# Mutations in a nanobody designed against a Bacillaceae FeS cluster biogenesis domain-containing protein

The binder covers a surface of helices, strands and loops, mixing aromatic, aliphatic and charged side chains, on an FeS cluster biogenesis domain-containing protein from Bacillaceae. Binding has not been measured; all structures and outcomes here are computed predictions.

Target sequence: MEMRISEKAVELYKKEMDLVAGDALRLYVRVGGCGSGGFSVGVTKDEPSKKSFIKSKSGIRFFVEEEDFWYLNGMVIDFDEDLNYVTFDNPNLRDVENPNSN

Starting nanobody: ELQLVESGGGLVQAGGSLTVSCAASGRIFRILYMAWSRQAPGKERELVAGITRGGLIVYADTVKGRFTISRDNAKNTLYLQMNSLKPEDTAMYYCAALVLPDDEDKELKRYWGQGTQVTVSG

Predicted starting complex, target first:
């Protein structure tokens, strides 16, 4: 399991979710989102299980549970300065993971 | 080690219905995600529907409301019920699975079936 998250994306999450050092955020698979009919990434404060994958950056523990590895493995989490939003890109995903109608 | 075998394809009239299934056999681990993709001649393969082990479901817009995906986790079998079929649904339908092989190896494995042909005459 591999995942990357940029420092700018971490700083946005820290601001928007009022995070402090040592806090943990779960990244998980959800359905939908505005303009999407497919899967997308959800984010919530939680604590990792023993079997989770953990990526620590800038004092925050980002984690993925095994049930979500299929979608999050290889995910690149970055910040689009032009749109002022966090972006999610996974070059490992294929047609079977994301419908055209997102 | 995991083998996916599709079945249930065939020739059907426009407006008709058909169910295709995909049986997983061999060394069975946790199957986290299963999907149906299709490829028509001269076109790119496209996702039709996907279902997670936890029951989250997605559909391509072109099939939403007409097709129903389901899975039987006890039998490791994936189903696609296709209703209101159109000639545009004519394609080879492929089953895919994303599998976590065991507790100690967290590397995902991807498996594809050989496909089953669905032909809709109109």

Residues are numbered sequentially along each chain, not by an antibody scheme. In the starting model, the binder's CDR1 and CDR3 loops meet target Glu66, Trp70 and Val96, while CDR2 lies over target Val29, Val31 and Phe39. Each mutant is made from the parent sequence, meaning the best binder design so far.

(1) Arg110Tyr replaces a CDR3 arginine that hydrogen-bonds to the backbone of target Asn92, forms a salt bridge with target Glu97 and lies against the like-charged target Arg94. The predicted interaction loses much of its strength against the parent sequence. No reliable binding pose emerges, possibly because tyrosine lacks the charge and flexibility these polar contacts require.

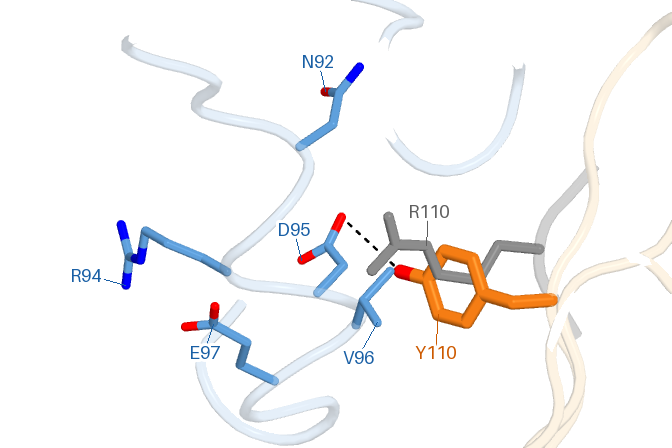
Arg110Tyr near target Asn92, Arg94 and Glu97, with the old side chain gray, the new one orange and target residues blue. Here and below, any dashes link polar atoms that lie close in one sampled model; the description keeps to bonds found in a majority of the models.

(2) Leu98Ile alters a CDR3 residue resting on target Trp70 and Glu97. Predicted binding after this mutation is stronger, and the mutant becomes the parent sequence. Ile98 keeps target Trp70 and exchanges target Glu97 for Val96, while binder Leu47 loses contact with target Asp95. The β-branched isomer probably fits better between these two nonpolar neighbours.

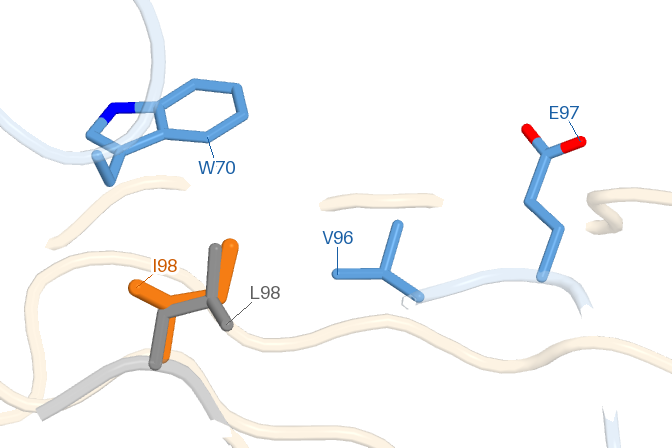
Leu98Ile with target Trp70, Val96 and Glu97.

(3) Tyr33Ile/Ile57Val changes a CDR1 ring lying against target Phe39 and Trp70, and a CDR2 residue that grazes target Val31. For this mutant, modelled binding deteriorates sharply. The binder is not confidently placed. Lost aromatic packing at position 33 is the likelier cause, although neither mutation is tested alone.

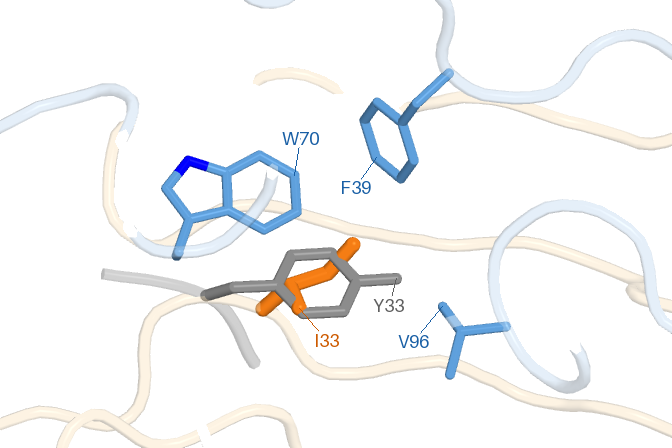
Tyr33Ile with target Phe39, Trp70 and Val96.

(4) Ile98Asp/Arg110Gln alters two CDR3 residues: the first touches target Trp70 and Val96, and the second now pairs with target Asp95 as well as the target Asn92 backbone. When both mutations enter the parent sequence, predicted binding is greatly weakened. No dependable pose results. Burying a carboxylate among nonpolar groups and removing a salt bridge could each contribute.

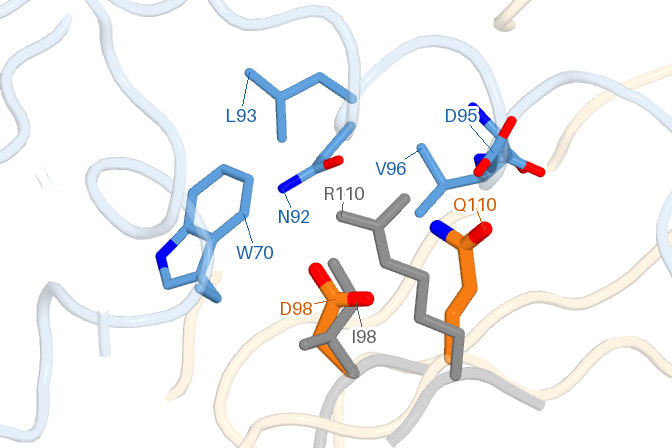
Ile98Asp/Arg110Gln overlaid on the parent pose, with target Trp70, Asn92, Asp95 and Val96.

(5) Ile98Leu/Arg110Val restores the original leucine beside target Trp70 and Val96 and replaces the arginine engaging target Asn92 and Asp95. Next to the parent sequence, this mutant is predicted to bind far worse. Its placement is uncertain. Because the starting design forms a defined interface with Leu98, the short, uncharged valine probably accounts for much of the loss.

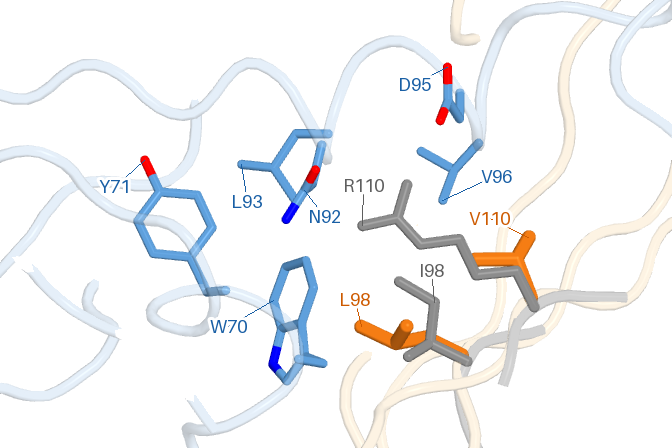
Ile98Leu/Arg110Val overlaid on the parent pose, with target Trp70, Asn92, Asp95 and Val96.

(6) Gly54Arg adds a long cationic side chain at a CDR2 position with no consistent target contact. Relative to the parent sequence, computed binding persists about unchanged, and the mutation is not kept. Arg54 forms a salt bridge with target Glu67 but also approaches target Arg26, so attraction and repulsion may cancel.

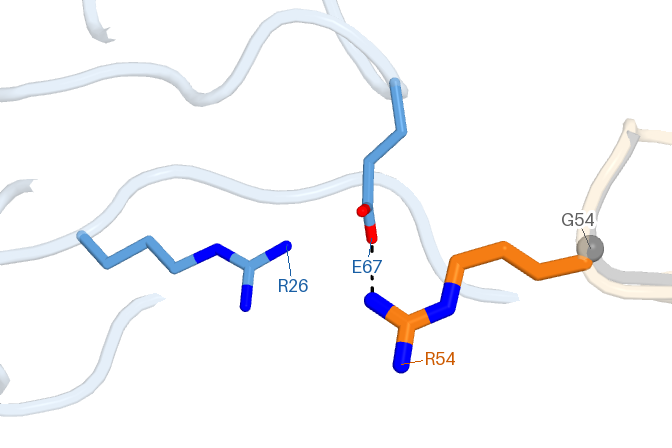
Gly54Arg with target Arg26 and Glu67.

(7) Leu32Lys/Ile57Tyr replaces a CDR1 leucine on target Trp70 and the CDR2 isoleucine brushing target Val31. The modelled interaction loses considerable strength against the parent sequence. No clear binding mode remains. Lysine may cover the indole ring less well than leucine, though the bulkier residue at position 57 could also interfere.

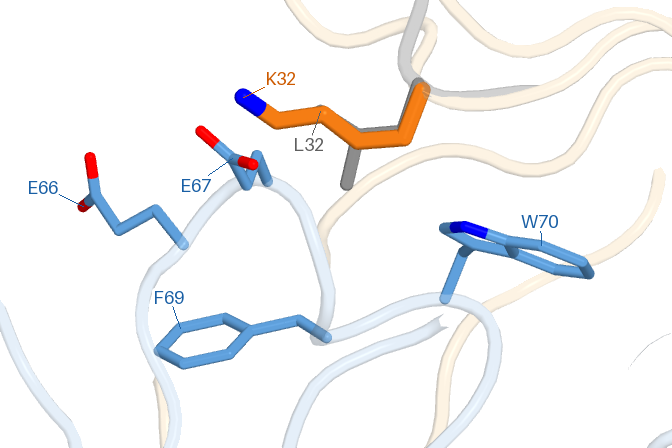
Leu32Lys overlaid on the parent pose, with target Glu66, Phe69 and Trp70.

(8) Ile28Thr/Ile98Tyr changes a CDR1 residue without a stable target contact and the CDR3 residue against target Trp70 and Val96. Predicted binding after these mutations is much weaker. The complex is poorly defined. Tyrosine is plausibly too large for the space at position 98, but its effect is not separated from that of Ile28Thr.

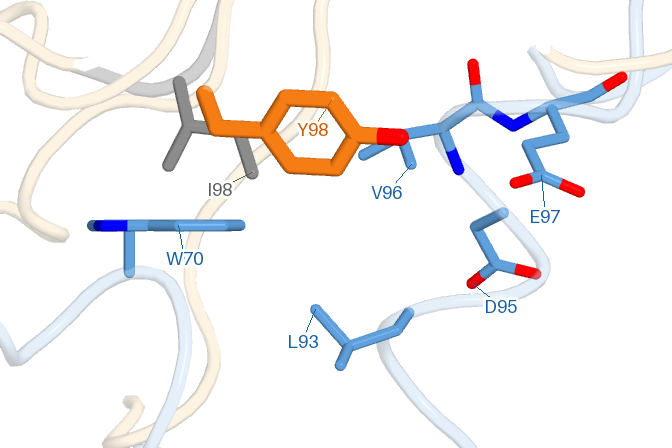
Ile98Tyr overlaid on the parent pose, with target Trp70, Leu93 and Val96.

(9) Pro101Leu/Asp105Thr alters two CDR3 residues, neither in sustained contact with the target. For this mutant, binding is expected to improve, and both mutations are carried forward. Leu101 still has no steady partner, and Thr105 only grazes target Met1. Nearby, however, binder Lys106 gains a backbone-to-backbone hydrogen bond with target Met1 and contact with target Phe53, and binder Arg30 settles against target Glu66. Removing a rigid proline and a negative charge may let the loop seat its other residues better.

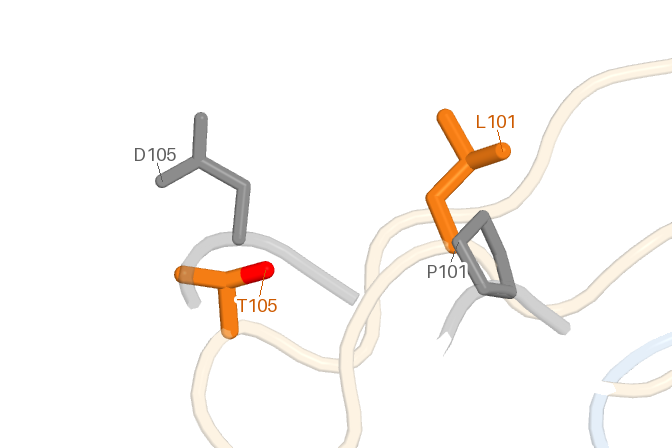
Pro101Leu/Asp105Thr, with no target residue close enough to be drawn.

(10) Tyr33Ile/Leu56Tyr replaces the CDR1 tyrosine, which contacts target Phe39, Trp70 and Val96 and hydrogen-bonds to the backbone of the last, and a CDR2 leucine on target Val29 and Val31. When these mutations are introduced, modelled binding is severely weakened. No trustworthy pose is found. Tyr33Ile is shared with mutant 3, which adds to the suspicion that the ring matters, although crowding at position 56 remains possible.

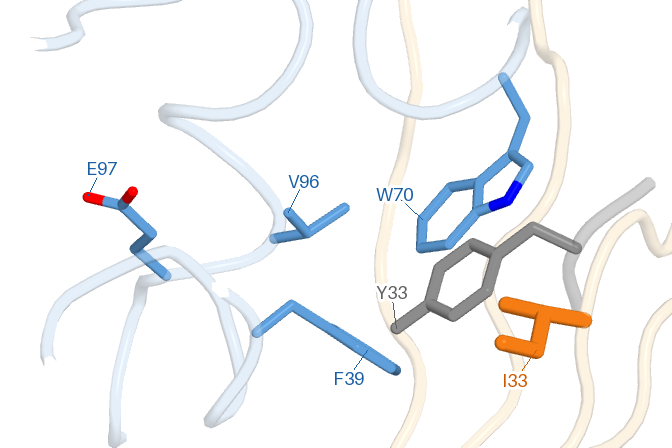
Tyr33Ile with target Phe39, Trp70, Val96 and Glu97.

(11) Leu108Tyr enlarges a CDR3 side chain nestled against target Met1, Phe69 and Asn73. Next to the parent sequence, the mutant is predicted to bind far worse. The model cannot place it with confidence, suggesting that this site does not accommodate a rigid phenol ring.

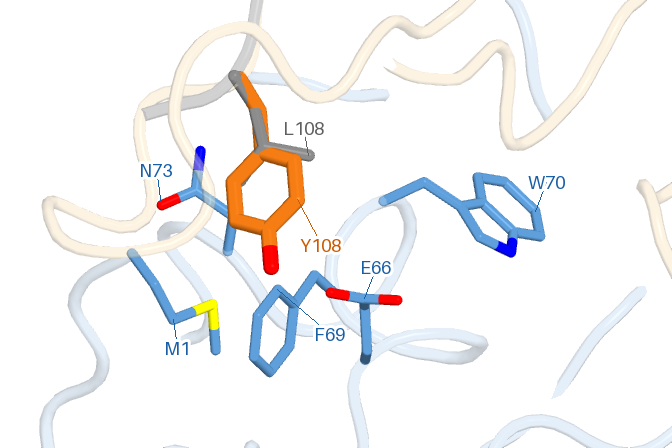
Leu108Tyr overlaid on the parent pose, with target Met1, Phe69 and Asn73.

(12) Leu108Val/Arg110Lys shortens the same leucine and exchanges the arginine that engages target Asn92 and Asp95. Relative to the parent sequence, predicted binding is essentially unchanged, and the pair is not adopted. Val108 keeps target Phe69 and Asn73 but loses target Met1. Lys110 preserves both the hydrogen bond and the salt bridge, and touches target Val96. Elsewhere, binder Asp61 gains a hydrogen bond to target Asn100, while binder Arg30 loses its packing against target Glu66. Retaining aliphatic character at 108 and positive charge at 110 appears sufficient.

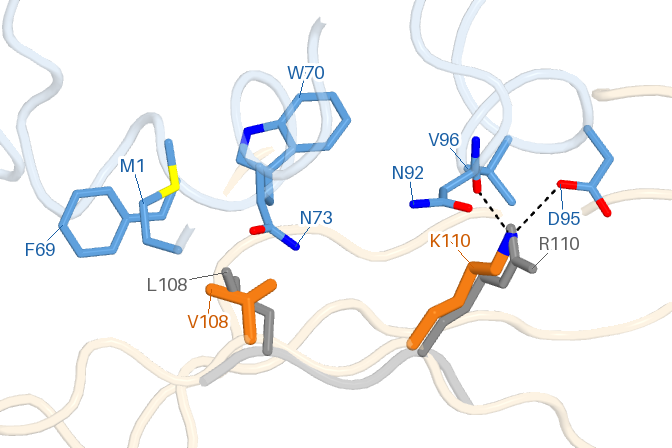
Leu108Val/Arg110Lys with target Phe69, Asn73, Asn92 and Asp95.

(13) Lys106Tyr replaces the CDR3 lysine that lies along target Phe53 and Phe69 and shares a backbone hydrogen bond with target Met1. The computed interaction loses strength against the parent sequence. Tyr106 touches all three residues and hydrogen-bonds to the backbone of target Ser52, but target Met1 loses both its backbone bond and its contact with binder Leu108. The ring probably shifts the loop relative to the target's N-terminus.

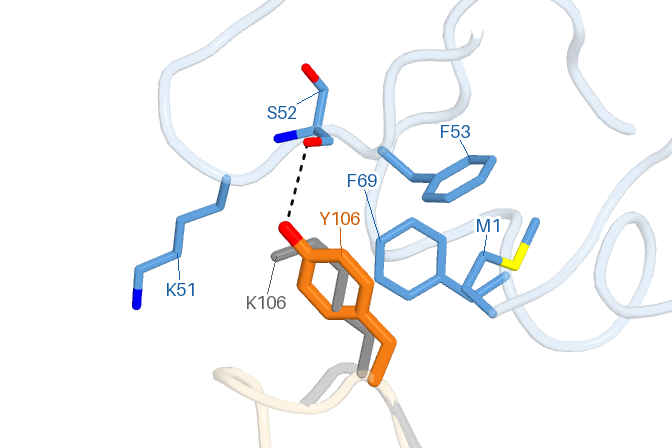
Lys106Tyr with target Met1, Ser52, Phe53 and Phe69.

(14) Tyr59Pro/Leu108Arg changes a CDR2 residue lacking a regular target contact and the CDR3 leucine against target Met1, Phe69 and Asn73. Binding after these mutations is predicted to be much weaker. The pose is unresolved. Arginine may be too long and polar for the site, and proline could independently distort the binder's backbone.

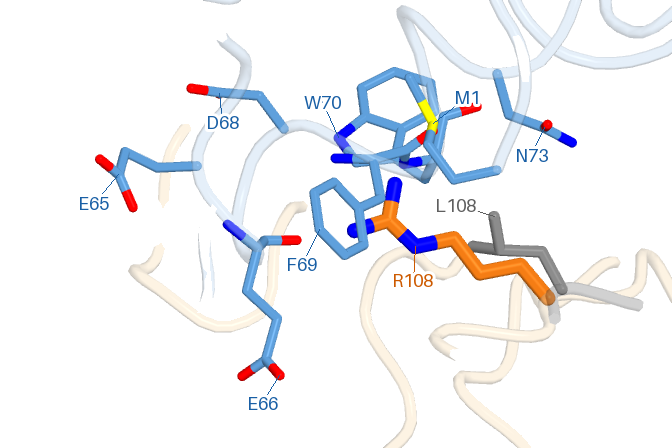
Leu108Arg overlaid on the parent pose, with target Met1, Phe69 and Asn73.

(15) Ala35Glu/Asp103Glu alters a CDR1 alanine in marginal contact with target Val96 and a CDR3 aspartate near the like-charged target Glu66. For this mutant, predicted binding improves, and it becomes the parent sequence. Glu103 remains near target Glu66 but lies against target Lys51, recovering a salt bridge that Asp103 makes in the starting model. Glu35 has no steady target contact. Binder Tyr33 loses its hydrogen bond to target Val96, and binder Leu47 leaves target Glu97 and Asn98. The longer reach of Glu103 is a plausible explanation, but the two mutations are not tested separately.

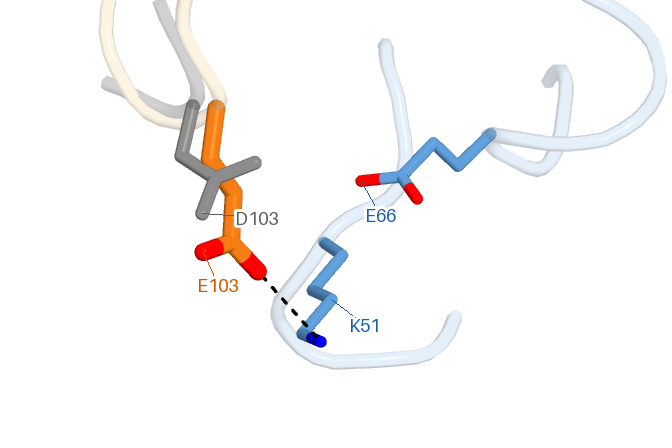
Asp103Glu with target Lys51 and Glu66.

(16) Val58Glu puts an acid in place of a CDR2 valine covering target Val31, Gly38 and Phe39. When it is introduced into the parent sequence, modelled binding is weakened. Glu58 keeps the latter two contacts but loses target Val31, while binder Arg45 gains contact with target Pro99. This nonpolar patch probably offers a carboxylate little in return for shedding water.

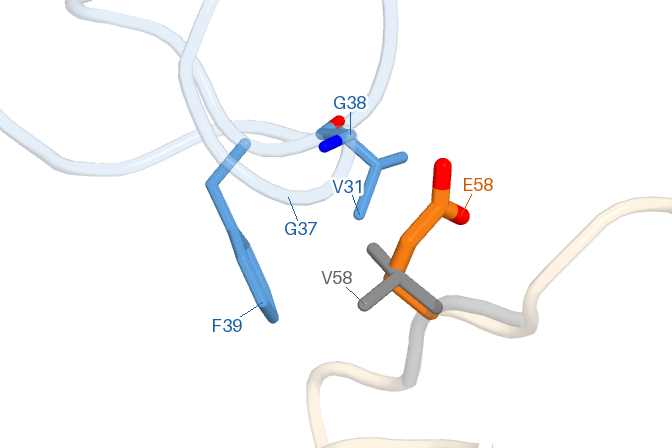
Val58Glu with target Val31, Gly38 and Phe39.

(17) Leu32His/Tyr111Lys replaces the CDR1 leucine on target Trp70 and a CDR3 tyrosine with no persistent target contact. Next to the parent sequence, this mutant is expected to bind far worse. No reliable arrangement is obtained. As in mutant 7, a more polar residue at position 32 may suit the tryptophan poorly, though the accompanying mutation could share responsibility.

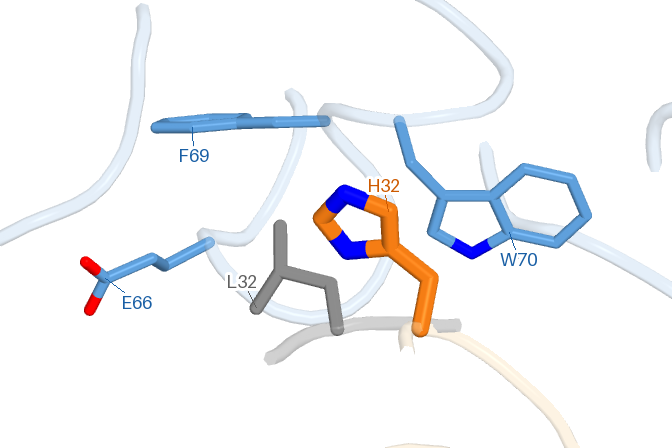
Leu32His with target Glu66, Phe69 and Trp70.

The best design overall is mutant 15, which carries Ala35Glu/Leu98Ile/Pro101Leu/Asp103Glu/Asp105Thr. Its interface is confidently modelled, and its predicted binding is far better than that of the starting nanobody.

Final sequence: ELQLVESGGGLVQAGGSLTVSCAASGRIFRILYMEWSRQAPGKERELVAGITRGGLIVYADTVKGRFTISRDNAKNTLYLQMNSLKPEDTAMYYCAAIVLLDEETKELKRYWGQGTQVTVSG

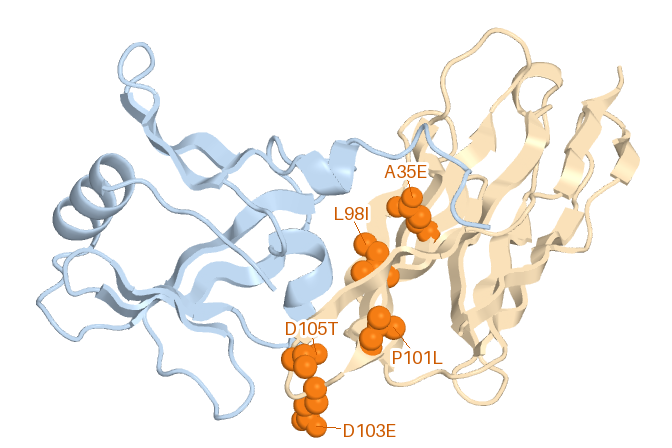
The whole final complex, with the target pale blue, the binder pale orange and side chains that differ from the start as orange spheres.

The predictions favor a binder that surrounds target Trp70 and Phe39 with closely fitting, largely nonpolar side chains: Leu32, Tyr33, Thr52 and Ile98. Isoleucine outperforms leucine at 98, whereas the case for leucine at 32 and an aromatic ring at 33 rests on double mutants. Aliphatic binder residues extend this core, with Leu56 and Val58 at target Val31, and leucine or valine at 108 against target Phe69.

Around the core, the favored binder has Arg30 paired with target Glu66, Glu103 paired with target Lys51, and Lys106 bonded through its backbone to target Met1, a bond that appears with Pro101Leu/Asp105Thr. Arginine or lysine is preferred at binder position 110, although it is not among the final model's contacts. The changes to avoid in the binder, on these predictions, are tyrosine at 106 or 108, an acid at 58 and loss of positive charge at 110, and probably also polar residues at 32, loss of the ring at 33, and charged or bulky residues at 98 or 108.